Scientist: The target is the N-acetylgalactosamine-specific IIA component of a PTS system from Bacillaceae. Its site is a largely hydrophobic patch of helices and loops, and the binder is an antibody Fv.

Target sequence: MDIHSLLSFLGGKEMIGIIISGHGTFAEGIYSTVKLIAGEQPNIEIVNFLEEDNCESLQEKIEKAIEKIGEQNGIVCFTDLVGGTPFKVCSTIAATNENIKVIGGTNVPMLLSSIFFREKTLNEFVSASIEQGVNNIKTFSMNTINKNCEEGI

Starting Fv: VH: EVKLEESGGGLVQPGGSMKLSCAASGFSSRYSFMNWVRQSPEKGLEWVAEIKRIFSIVAIYYAESVKERFTILRDDSKSSVYLQMNSLRAEDTGIYYCSRLKPHRGKPLYGQMDVWGAGTTVTVSS VL: DIQMTQSPTSLSASVGETVTITCRTSENVGDYLTWYQQKQGKSPQVLVYNADNLEDGVPSRFSGSGSGTQYSLKINSLQPEDFGTYYCQHHDISSSTFGGGTKLEIK

Structure prediction before any mutation:
Amino acid sequence: MDIHSLLSFLGGKEMIGIIISGHGTFAEGIYSTVKLIAGEQPNIEIVNFLEEDNCESLQEKIEKAIEKIGEQNGIVCFTDLVGGTPFKVCSTIAATNENIKVIGGTNVPMLLSSIFFREKTLNEFVSASIEQGVNNIKTFSMNTINKNCEEGI
Amino acid sequence: EVKLEESGGGLVQPGGSMKLSCAASGFSSRYSFMNWVRQSPEKGLEWVAEIKRIFSIVAIYYAESVKERFTILRDDSKSSVYLQMNSLRAEDTGIYYCSRLKPHRGKPLYGQMDVWGAGTTVTVSS
Amino acid sequence: DIQMTQSPTSLSASVGETVTITCRTSENVGDYLTWYQQKQGKSPQVLVYNADNLEDGVPSRFSGSGSGTQYSLKINSLQPEDFGTYYCQHHDISSSTFGGGTKLEIK
Repeated sequence: MDIHSLLSFLGGKEMIGIIISGHGTFAEGIYSTVKLIAGEQPNIEIVNFLEEDNCESLQEKIEKAIEKIGEQNGIVCFTDLVGGTPFKVCSTIAATNENIKVIGGTNVPMLLSSIFFREKTLNEFVSASIEQGVNNIKTFSMNTINKNCEEGI
Repeated sequence: EVKLEESGGGLVQPGGSMKLSCAASGFSSRYSFMNWVRQSPEKGLEWVAEIKRIFSIVAIYYAESVKERFTILRDDSKSSVYLQMNSLRAEDTGIYYCSRLKPHRGKPLYGQMDVWGAGTTVTVSS
Repeated sequence: DIQMTQSPTSLSASVGETVTITCRTSENVGDYLTWYQQKQGKSPQVLVYNADNLEDGVPSRFSGSGSGTQYSLKINSLQPEDFGTYYCQHHDISSSTFGGGTKLEIK
């Protein structure tokens, strides 16, 4: 009966799914940076929290995203603000589902590096992603001046 | 022009150590996935290690056969990647290539090794 | 880890013939399969990436095909410069695997 299929099984097999959710177009915006630098990624769903949304409409969107990805290998929700509605809605869902974890305070290094960690355990993925996000917040230093434009990045 | 040049190969006894160098030019080492691949008559091409770099974001991976014996290192000031090889065995004998796996806008984790060096020979023999 | 089985291991063919080399994978690799040509004494060169995309500068007599766990490289109208060894390869997030190689000799 589950003949559909080896194909959906393919590039996304045994990898942690990613849902990105935040206020306005945060999720679209931050993923657009990931796409430019690292290309399209499998099993990623964008769920905006827009002006017309409320907790209920957002929860329906998140649940549809979970269903689309499949939670068997784990899913991590990356959200913009700890304590904001996307964070709270995702956390409510995660409270009854051990295959789902939630991160708030997402930045570009955090999300971008996470695509390297998708074959780890769920807890290792979360820890590694947060570490990269924190460790890559820097201010200007004379040691980091790069005088040449790099190839398209 | 994009170039990779390996060095540091030679003859070494079993249990010995050796450090290979890969010098890169003509592209940014700060956005590159660099690989060590070895070749022997018995096994053909065999992937050894990779360092993925997107600016300060780094991920390093090893083949199971070399894990905990080999260490990939880098020196950005010299645009170089190194392979420190310890506890060498006869089966580590071969030609060692460094190569660049180009992240493509659209497929950065799944790509092709489009630039290769000429290789450096490692012989592990008593 | 992924096993990659190439066949044939070696092949002799005449100039002008069409040859096909196959690569079978132990699990689905999602069309993320690369073909390399290695001429004697040289390093490998990309021919085909993502199963069926020809690398820039590679002659159109080369073509790749396949999906899932079975992939092929086809060389139409074999030329003298085509002899060498051919490898398939899959590069995953955390590892990479090469096939055992196919040595192509010109009669």

How do they meet?

Colleague: Every structure and effect here comes from computational prediction, and none is confirmed by experiment. HC and LC mark the binder's heavy and light chains, and numbering is sequential along each chain. HC Ile54, HC Ile57, HC Leu109 and LC Ile93 gather around target Phe116, while the first and second HC loops also reach Glu150 and Ile153 in the target's tail.

Scientist: With that as the template, the best design so far, what does HC Arg105Ile do?

Colleague: Predicted binding is essentially unchanged, so the template stays. The arginine, in the third HC loop, lies against target Leu36, whereas isoleucine finds no lasting partner. The pose shifts, bringing HC Lys107 onto target Leu6 and taking HC Tyr31 and Phe55 off target Ile153. These changes may offset one another.

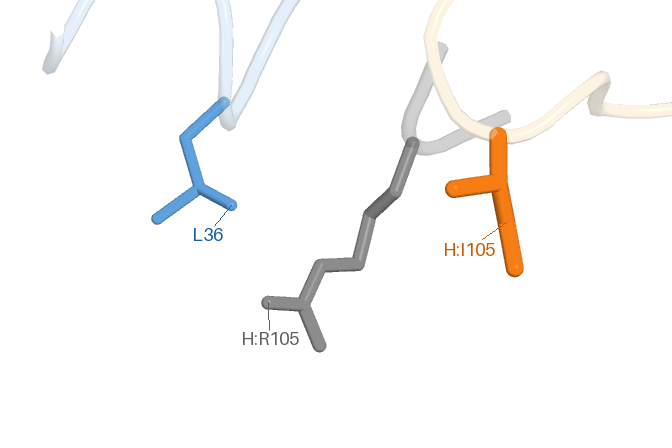
HC Arg105Ile with target Leu36, showing the old side chain in gray, the new in orange and the target in blue. The close-ups each come from a single predicted structure, whose polar contacts are dashed; a bond that most other predictions lack is treated as absent in the text.

Scientist: What about HC Phe55Asn?

Colleague: It is a poorer predicted binder. The phenylalanine, in the second HC loop, rests against target Ile153, and with asparagine the Fv cannot be placed reliably. A small polar amide is probably a weak substitute for that hydrophobic ring.

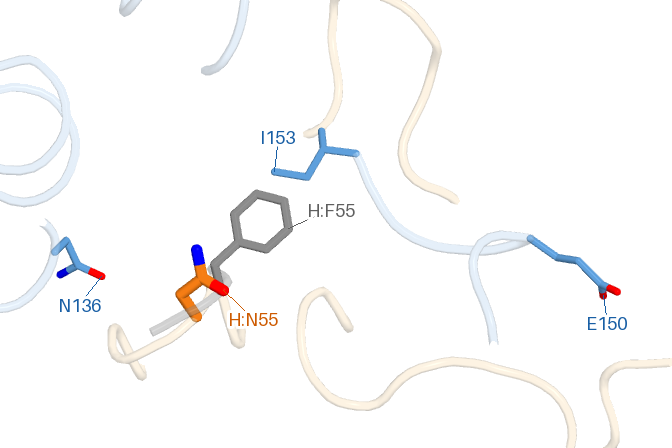
HC Phe55Asn with target Asn136, Glu150 and Ile153.

Scientist: And HC Ser56Asp/HC Pro108Ile/LC Asp52Asn?

Colleague: Computed binding goes down. In the template, HC Ser56 hydrogen-bonds to target Asn136, HC Pro108 grazes target Ala38 and Gly39, and LC Asp52 has no consistent contact. A charge at HC 56 might disturb that hydrogen bond, but the new pose is uncertain and this design cannot separate the replacements.

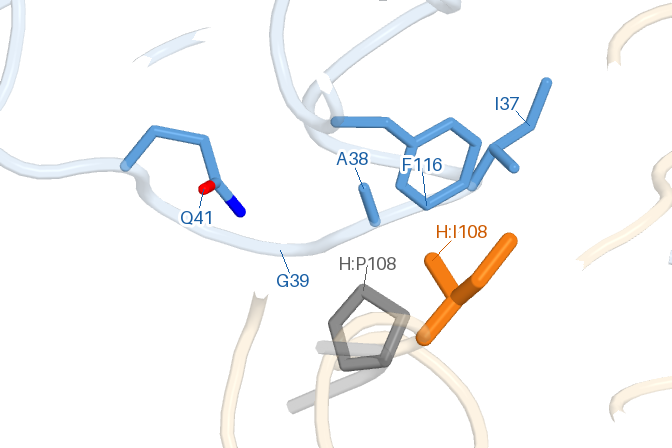
HC Pro108Ile with target Ile37, Ala38, Gly39, Gln41 and Phe116.

Scientist: How does HC Phe55Leu/HC Ile57Val/LC Ile93Val fare?

Colleague: It is expected to reduce affinity. HC Phe55 meets target Ile153, HC Ile57 sits among target Pro109, Leu112, Ser113 and Phe116, and LC Ile93 also touches that phenylalanine. Each replacement stays hydrophobic but is smaller, which may loosen the fit, though no dependable pose shows it.

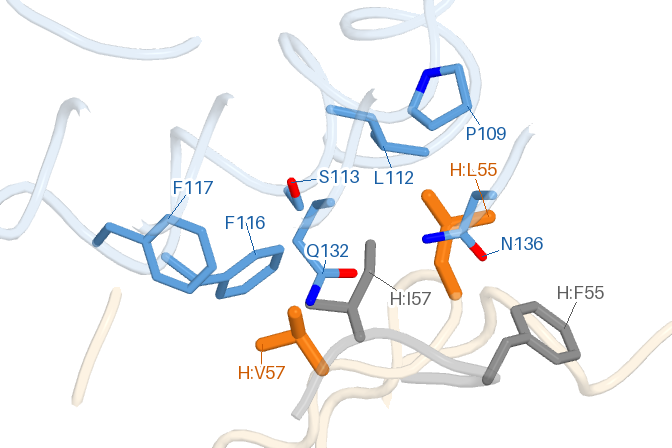
HC Phe55Leu/HC Ile57Val with target Pro109, Leu112, Ser113, Phe116, Phe117, Gln132 and Asn136.

Scientist: And LC Ile93Val alone?

Colleague: Predicted binding is reduced. The isoleucine reaches target Phe116 from the third LC loop, and valine leaves the placement uncertain. Only a methylene group is removed, which suggests that reach matters here as well as hydrophobicity.

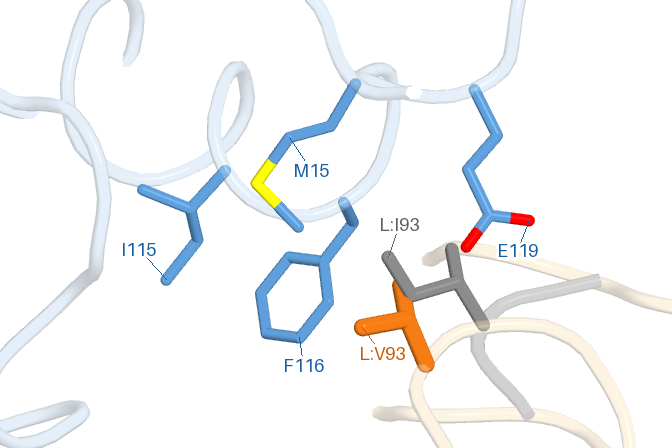
LC Ile93Val with target Met15, Ile115, Phe116 and Glu119.

Scientist: What happens with HC Ile57Ser?

Colleague: It is predicted to destabilize the complex. Isoleucine covers the helical surface formed by target Pro109, Leu112, Ser113 and Phe116. Serine yields no trustworthy pose, plausibly because it is too short and polar for that surface.

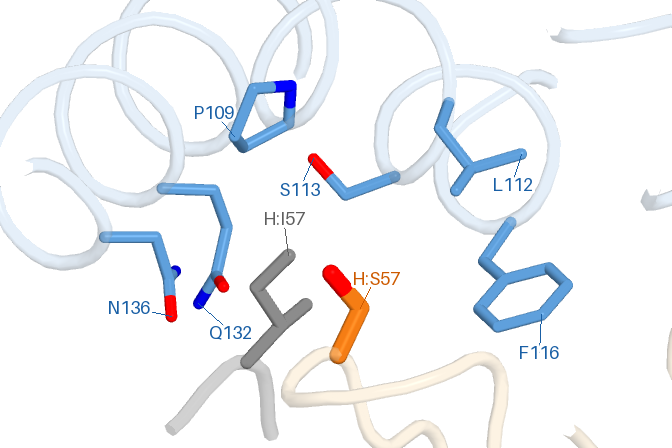
HC Ile57Ser with target Pro109, Leu112, Ser113, Phe116, Gln132 and Asn136.

Scientist: What of HC Ile54Met/HC Phe55Arg/LC Glu27Leu?

Colleague: This design is a poorer predicted binder. HC Ile54 nestles against target Ile37, Leu112 and Phe116, and HC Phe55 against target Ile153, while LC Glu27 has no regular partner. The new arrangement is unresolved. Flexible methionine and charged arginine may suit those nonpolar neighbors less well, but no single replacement can be blamed.

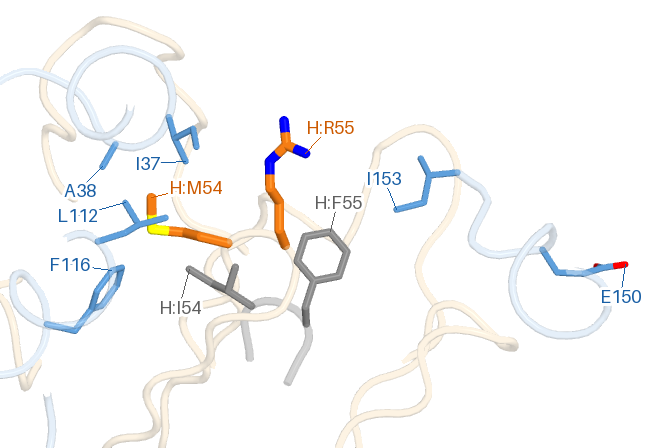
HC Ile54Met/HC Phe55Arg with target Ile37, Ala38, Leu112, Phe116, Glu150 and Ile153.

Scientist: And HC Ser28Leu/LC Asp92Tyr/LC Ser94Lys?

Colleague: Computed binding goes down. HC Ser28 hydrogen-bonds to target Glu150, and LC Ser94 to target Glu119. Losing those hydroxyls may outweigh any relief from removing the negative LC Asp92 near that same Glu119, though the new contacts cannot be assigned with confidence.

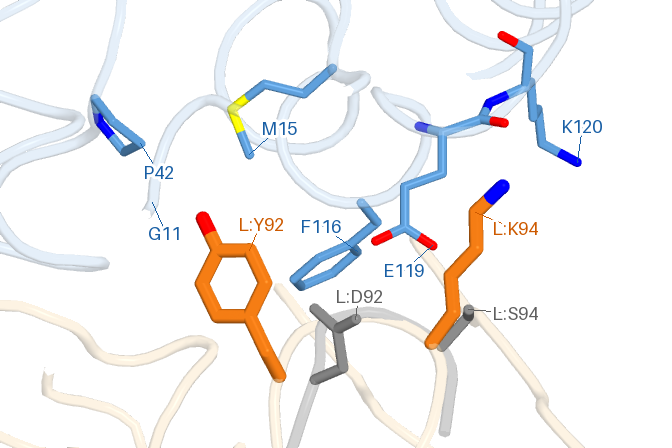
LC Asp92Tyr/LC Ser94Lys, laid onto the earlier design's pose, with target Gly11, Met15, Pro42, Phe116, Glu119 and Lys120.

Scientist: What does HC Gly106Arg/HC Lys107Ser do?

Colleague: Predicted binding is improved, and this becomes the template. The old pair in the third HC loop only brushes the target from Ala38 to Glu40. Both new residues graze target Leu6, and the arginine also skims target Gly39. The pose shifts, and HC Ile54 leaves target Ile37. Such light contacts do not explain the gain.

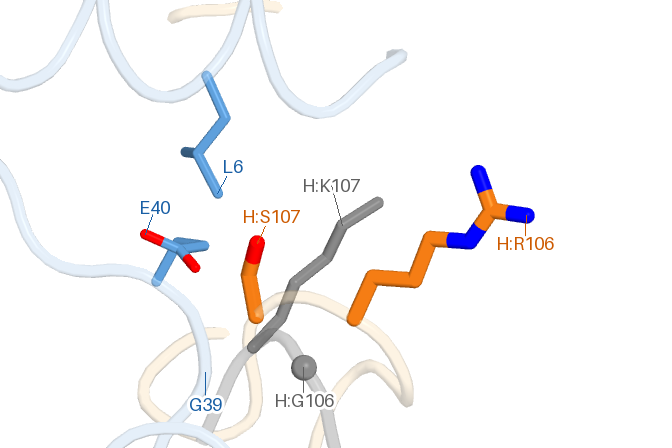
HC Gly106Arg/HC Lys107Ser with target Leu6, Gly39 and Glu40.

Scientist: On that template, how does HC Pro108Lys/HC Tyr110Trp fare?

Colleague: It is expected to reduce affinity, so it is dropped. HC Pro108 now rests on target Ala38, and HC Tyr110 on target Phe9 and Leu10. Lysine merely skims target Glu40, and tryptophan holds no stable contact. As the Fv moves, HC Phe33 and Ile54 gain hydrophobic contacts, but HC Leu109 leaves target Phe116 and LC Tyr32 leaves target Met1 and Phe9. Releasing the target's N-terminal helix may be part of the cost.

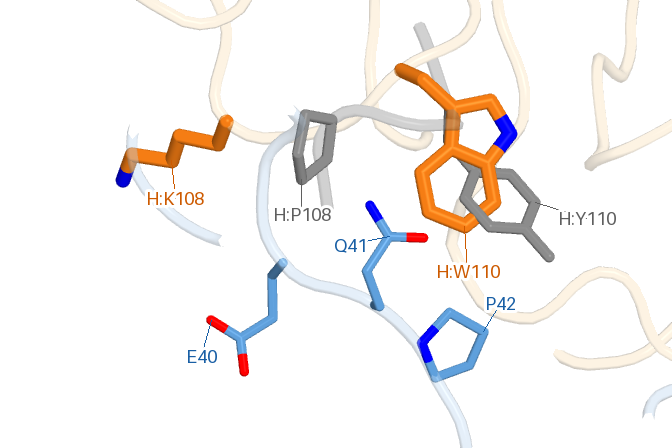
HC Pro108Lys/HC Tyr110Trp, with the old binder laid onto the new pose, beside target Glu40, Gln41 and Pro42.

Scientist: And HC Pro108Ile by itself?

Colleague: Computed binding stays about level, and the template is kept. Unlike proline, isoleucine has a backbone NH to donate. It retains the contact with target Ala38, adds a main-chain hydrogen bond to it and reaches target Ile115. The shifted pose adds contacts with target Phe9, Glu40 and Glu119, but HC Tyr31 loses target Ile37 and Ile153, perhaps cancelling the benefit.

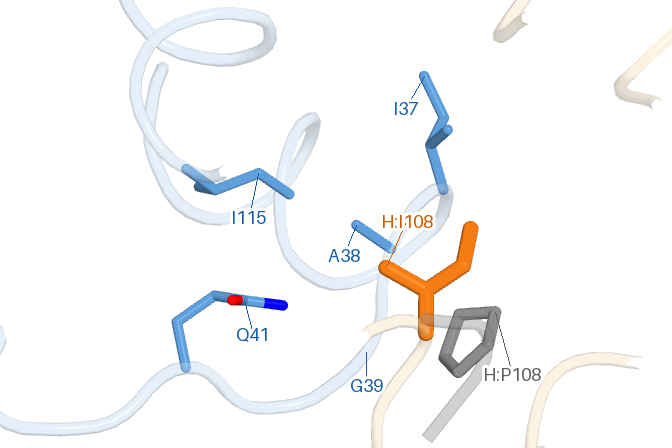
HC Pro108Ile with target Ile37, Ala38, Gly39, Gln41 and Ile115.

Scientist: What about HC Met34Leu/HC Pro108Ile/HC Tyr110Leu?

Colleague: This design is predicted to stabilize the complex and becomes the template. HC Ile108 again bonds to the backbone of target Ala38, and meets target Ile115 and Phe116. HC Leu110 keeps the tyrosine's contacts with target Phe9 and Leu10, so a ring seems unnecessary. HC Leu34, unlike the methionine, touches target Ile153, as do HC Ala24, Phe27 and Arg74 in place of HC Tyr31. The shift also separates LC Asp92 from target Glu119, and HC Leu109 from target Phe116. Since HC Pro108Ile alone is neutral, the gain appears to need at least one of its companions.

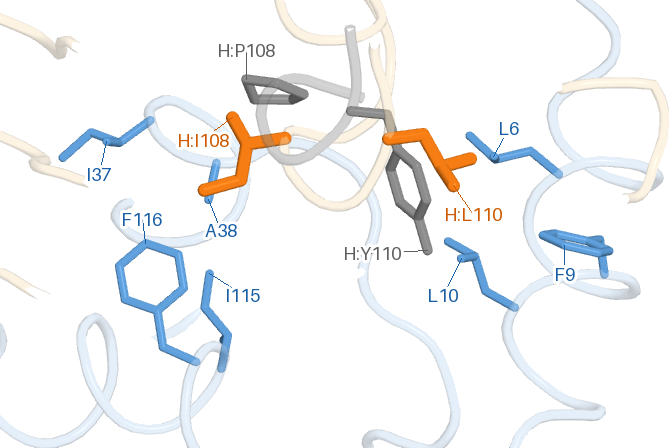
HC Pro108Ile/HC Tyr110Leu with target Leu6, Phe9, Leu10, Ile37, Ala38, Ile115 and Phe116.

Scientist: What happens with LC Asp92Arg?

Colleague: Computed binding goes up, and the replacement joins the template. The local contacts do not explain this: aspartate forms a salt bridge with target Lys13, whereas arginine puts a positive charge beside it. The benefit may arise elsewhere, as HC Arg106 gains a salt bridge with target Glu40, HC His104 meets target Ile3 and HC Ser107 meets target Leu7. Meanwhile HC Ala24, Phe27 and Leu34 release target Ile153.

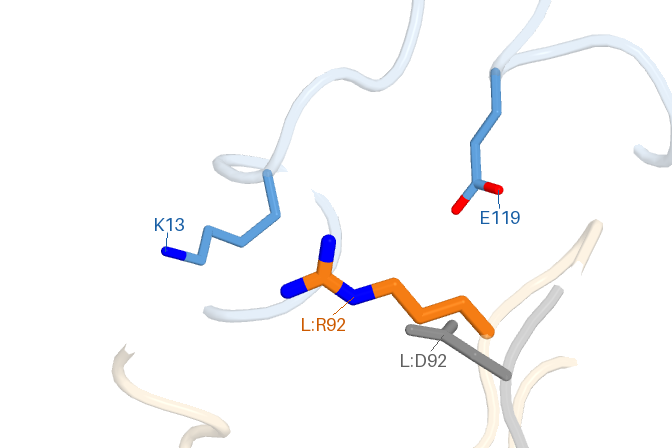
LC Asp92Arg with target Lys13 and Glu119.

Scientist: And HC Arg30Ser/HC Ile108Glu/LC Asn53Ser?

Colleague: Predicted binding is sharply reduced. In the template, HC Arg30 hydrogen-bonds to the backbone of target Leu36 and Ile37, HC Ile108 lies against target Ala38, Ile115 and Phe116, and LC Asn53 scarcely reaches target Met1. No reliable pose emerges. Losing the arginine's bonds and putting a carboxylate in a hydrophobic patch are both plausible causes, but neither is isolated.

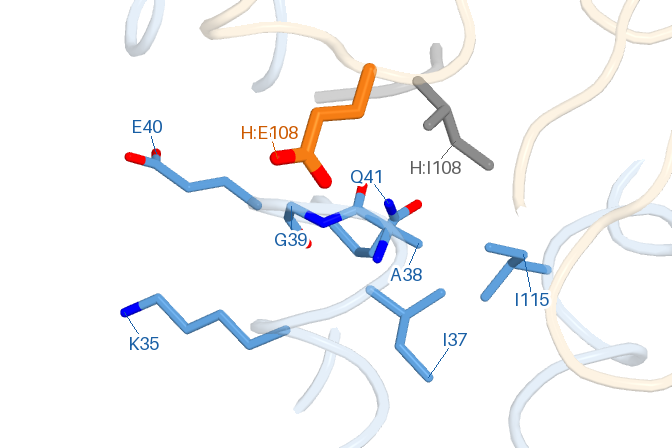
HC Ile108Glu, laid onto the earlier design's pose, with target Lys35, Ile37, Ala38, Gly39, Glu40, Gln41 and Ile115.

Scientist: Which design is best overall?

Colleague: The one carrying HC Met34Leu/HC Gly106Arg/HC Lys107Ser/HC Pro108Ile/HC Tyr110Leu/LC Asp92Arg. It is a far better predicted binder than the start, with a confidently modelled interface.

Its sequence: VH: EVKLEESGGGLVQPGGSMKLSCAASGFSSRYSFLNWVRQSPEKGLEWVAEIKRIFSIVAIYYAESVKERFTILRDDSKSSVYLQMNSLRAEDTGIYYCSRLKPHRRSILLGQMDVWGAGTTVTVSS VL: DIQMTQSPTSLSASVGETVTITCRTSENVGDYLTWYQQKQGKSPQVLVYNADNLEDGVPSRFSGSGSGTQYSLKINSLQPEDFGTYYCQHHRISSSTFGGGTKLEIK

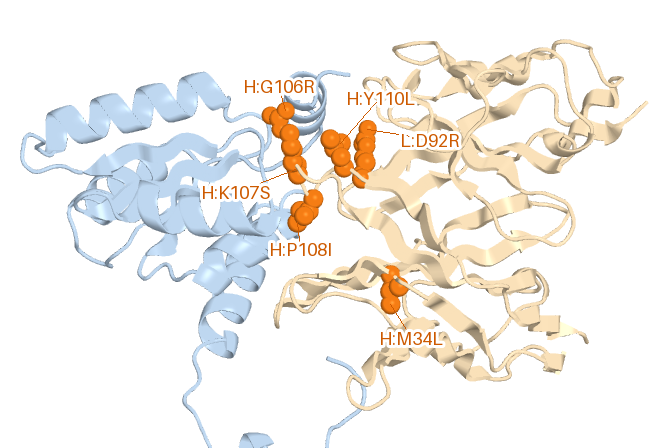
The whole final complex, with the target pale blue, the binder pale orange and side chains that differ from the start as orange spheres.

Scientist: So what does this target want from a binder?

Colleague: The predictions favor hydrophobic enclosure of target Phe116 and its neighbors, with isoleucines at HC 54, 57 and 108 and LC 93, and phenylalanine nearby at HC 55. Single replacements support this most directly at HC 55, HC 57 and LC 93. In the best design, HC Leu109 and Leu110 extend that cover to the target's N-terminal helix.

Around the rim, the predictions favor polar partners: HC Arg30 for the backbone of target Leu36 and Ile37, HC Ser56 for target Asn136, HC Arg106 and Ser107 for target Glu40, and LC Ser94 for target Glu119. They also prefer arginine to aspartate at LC 92, so a lone charge pair can mislead. They argue against shrinking the core side chains or making them polar and, more tentatively because the replacements come in groups, against charge at HC 108 or tryptophan at HC 110.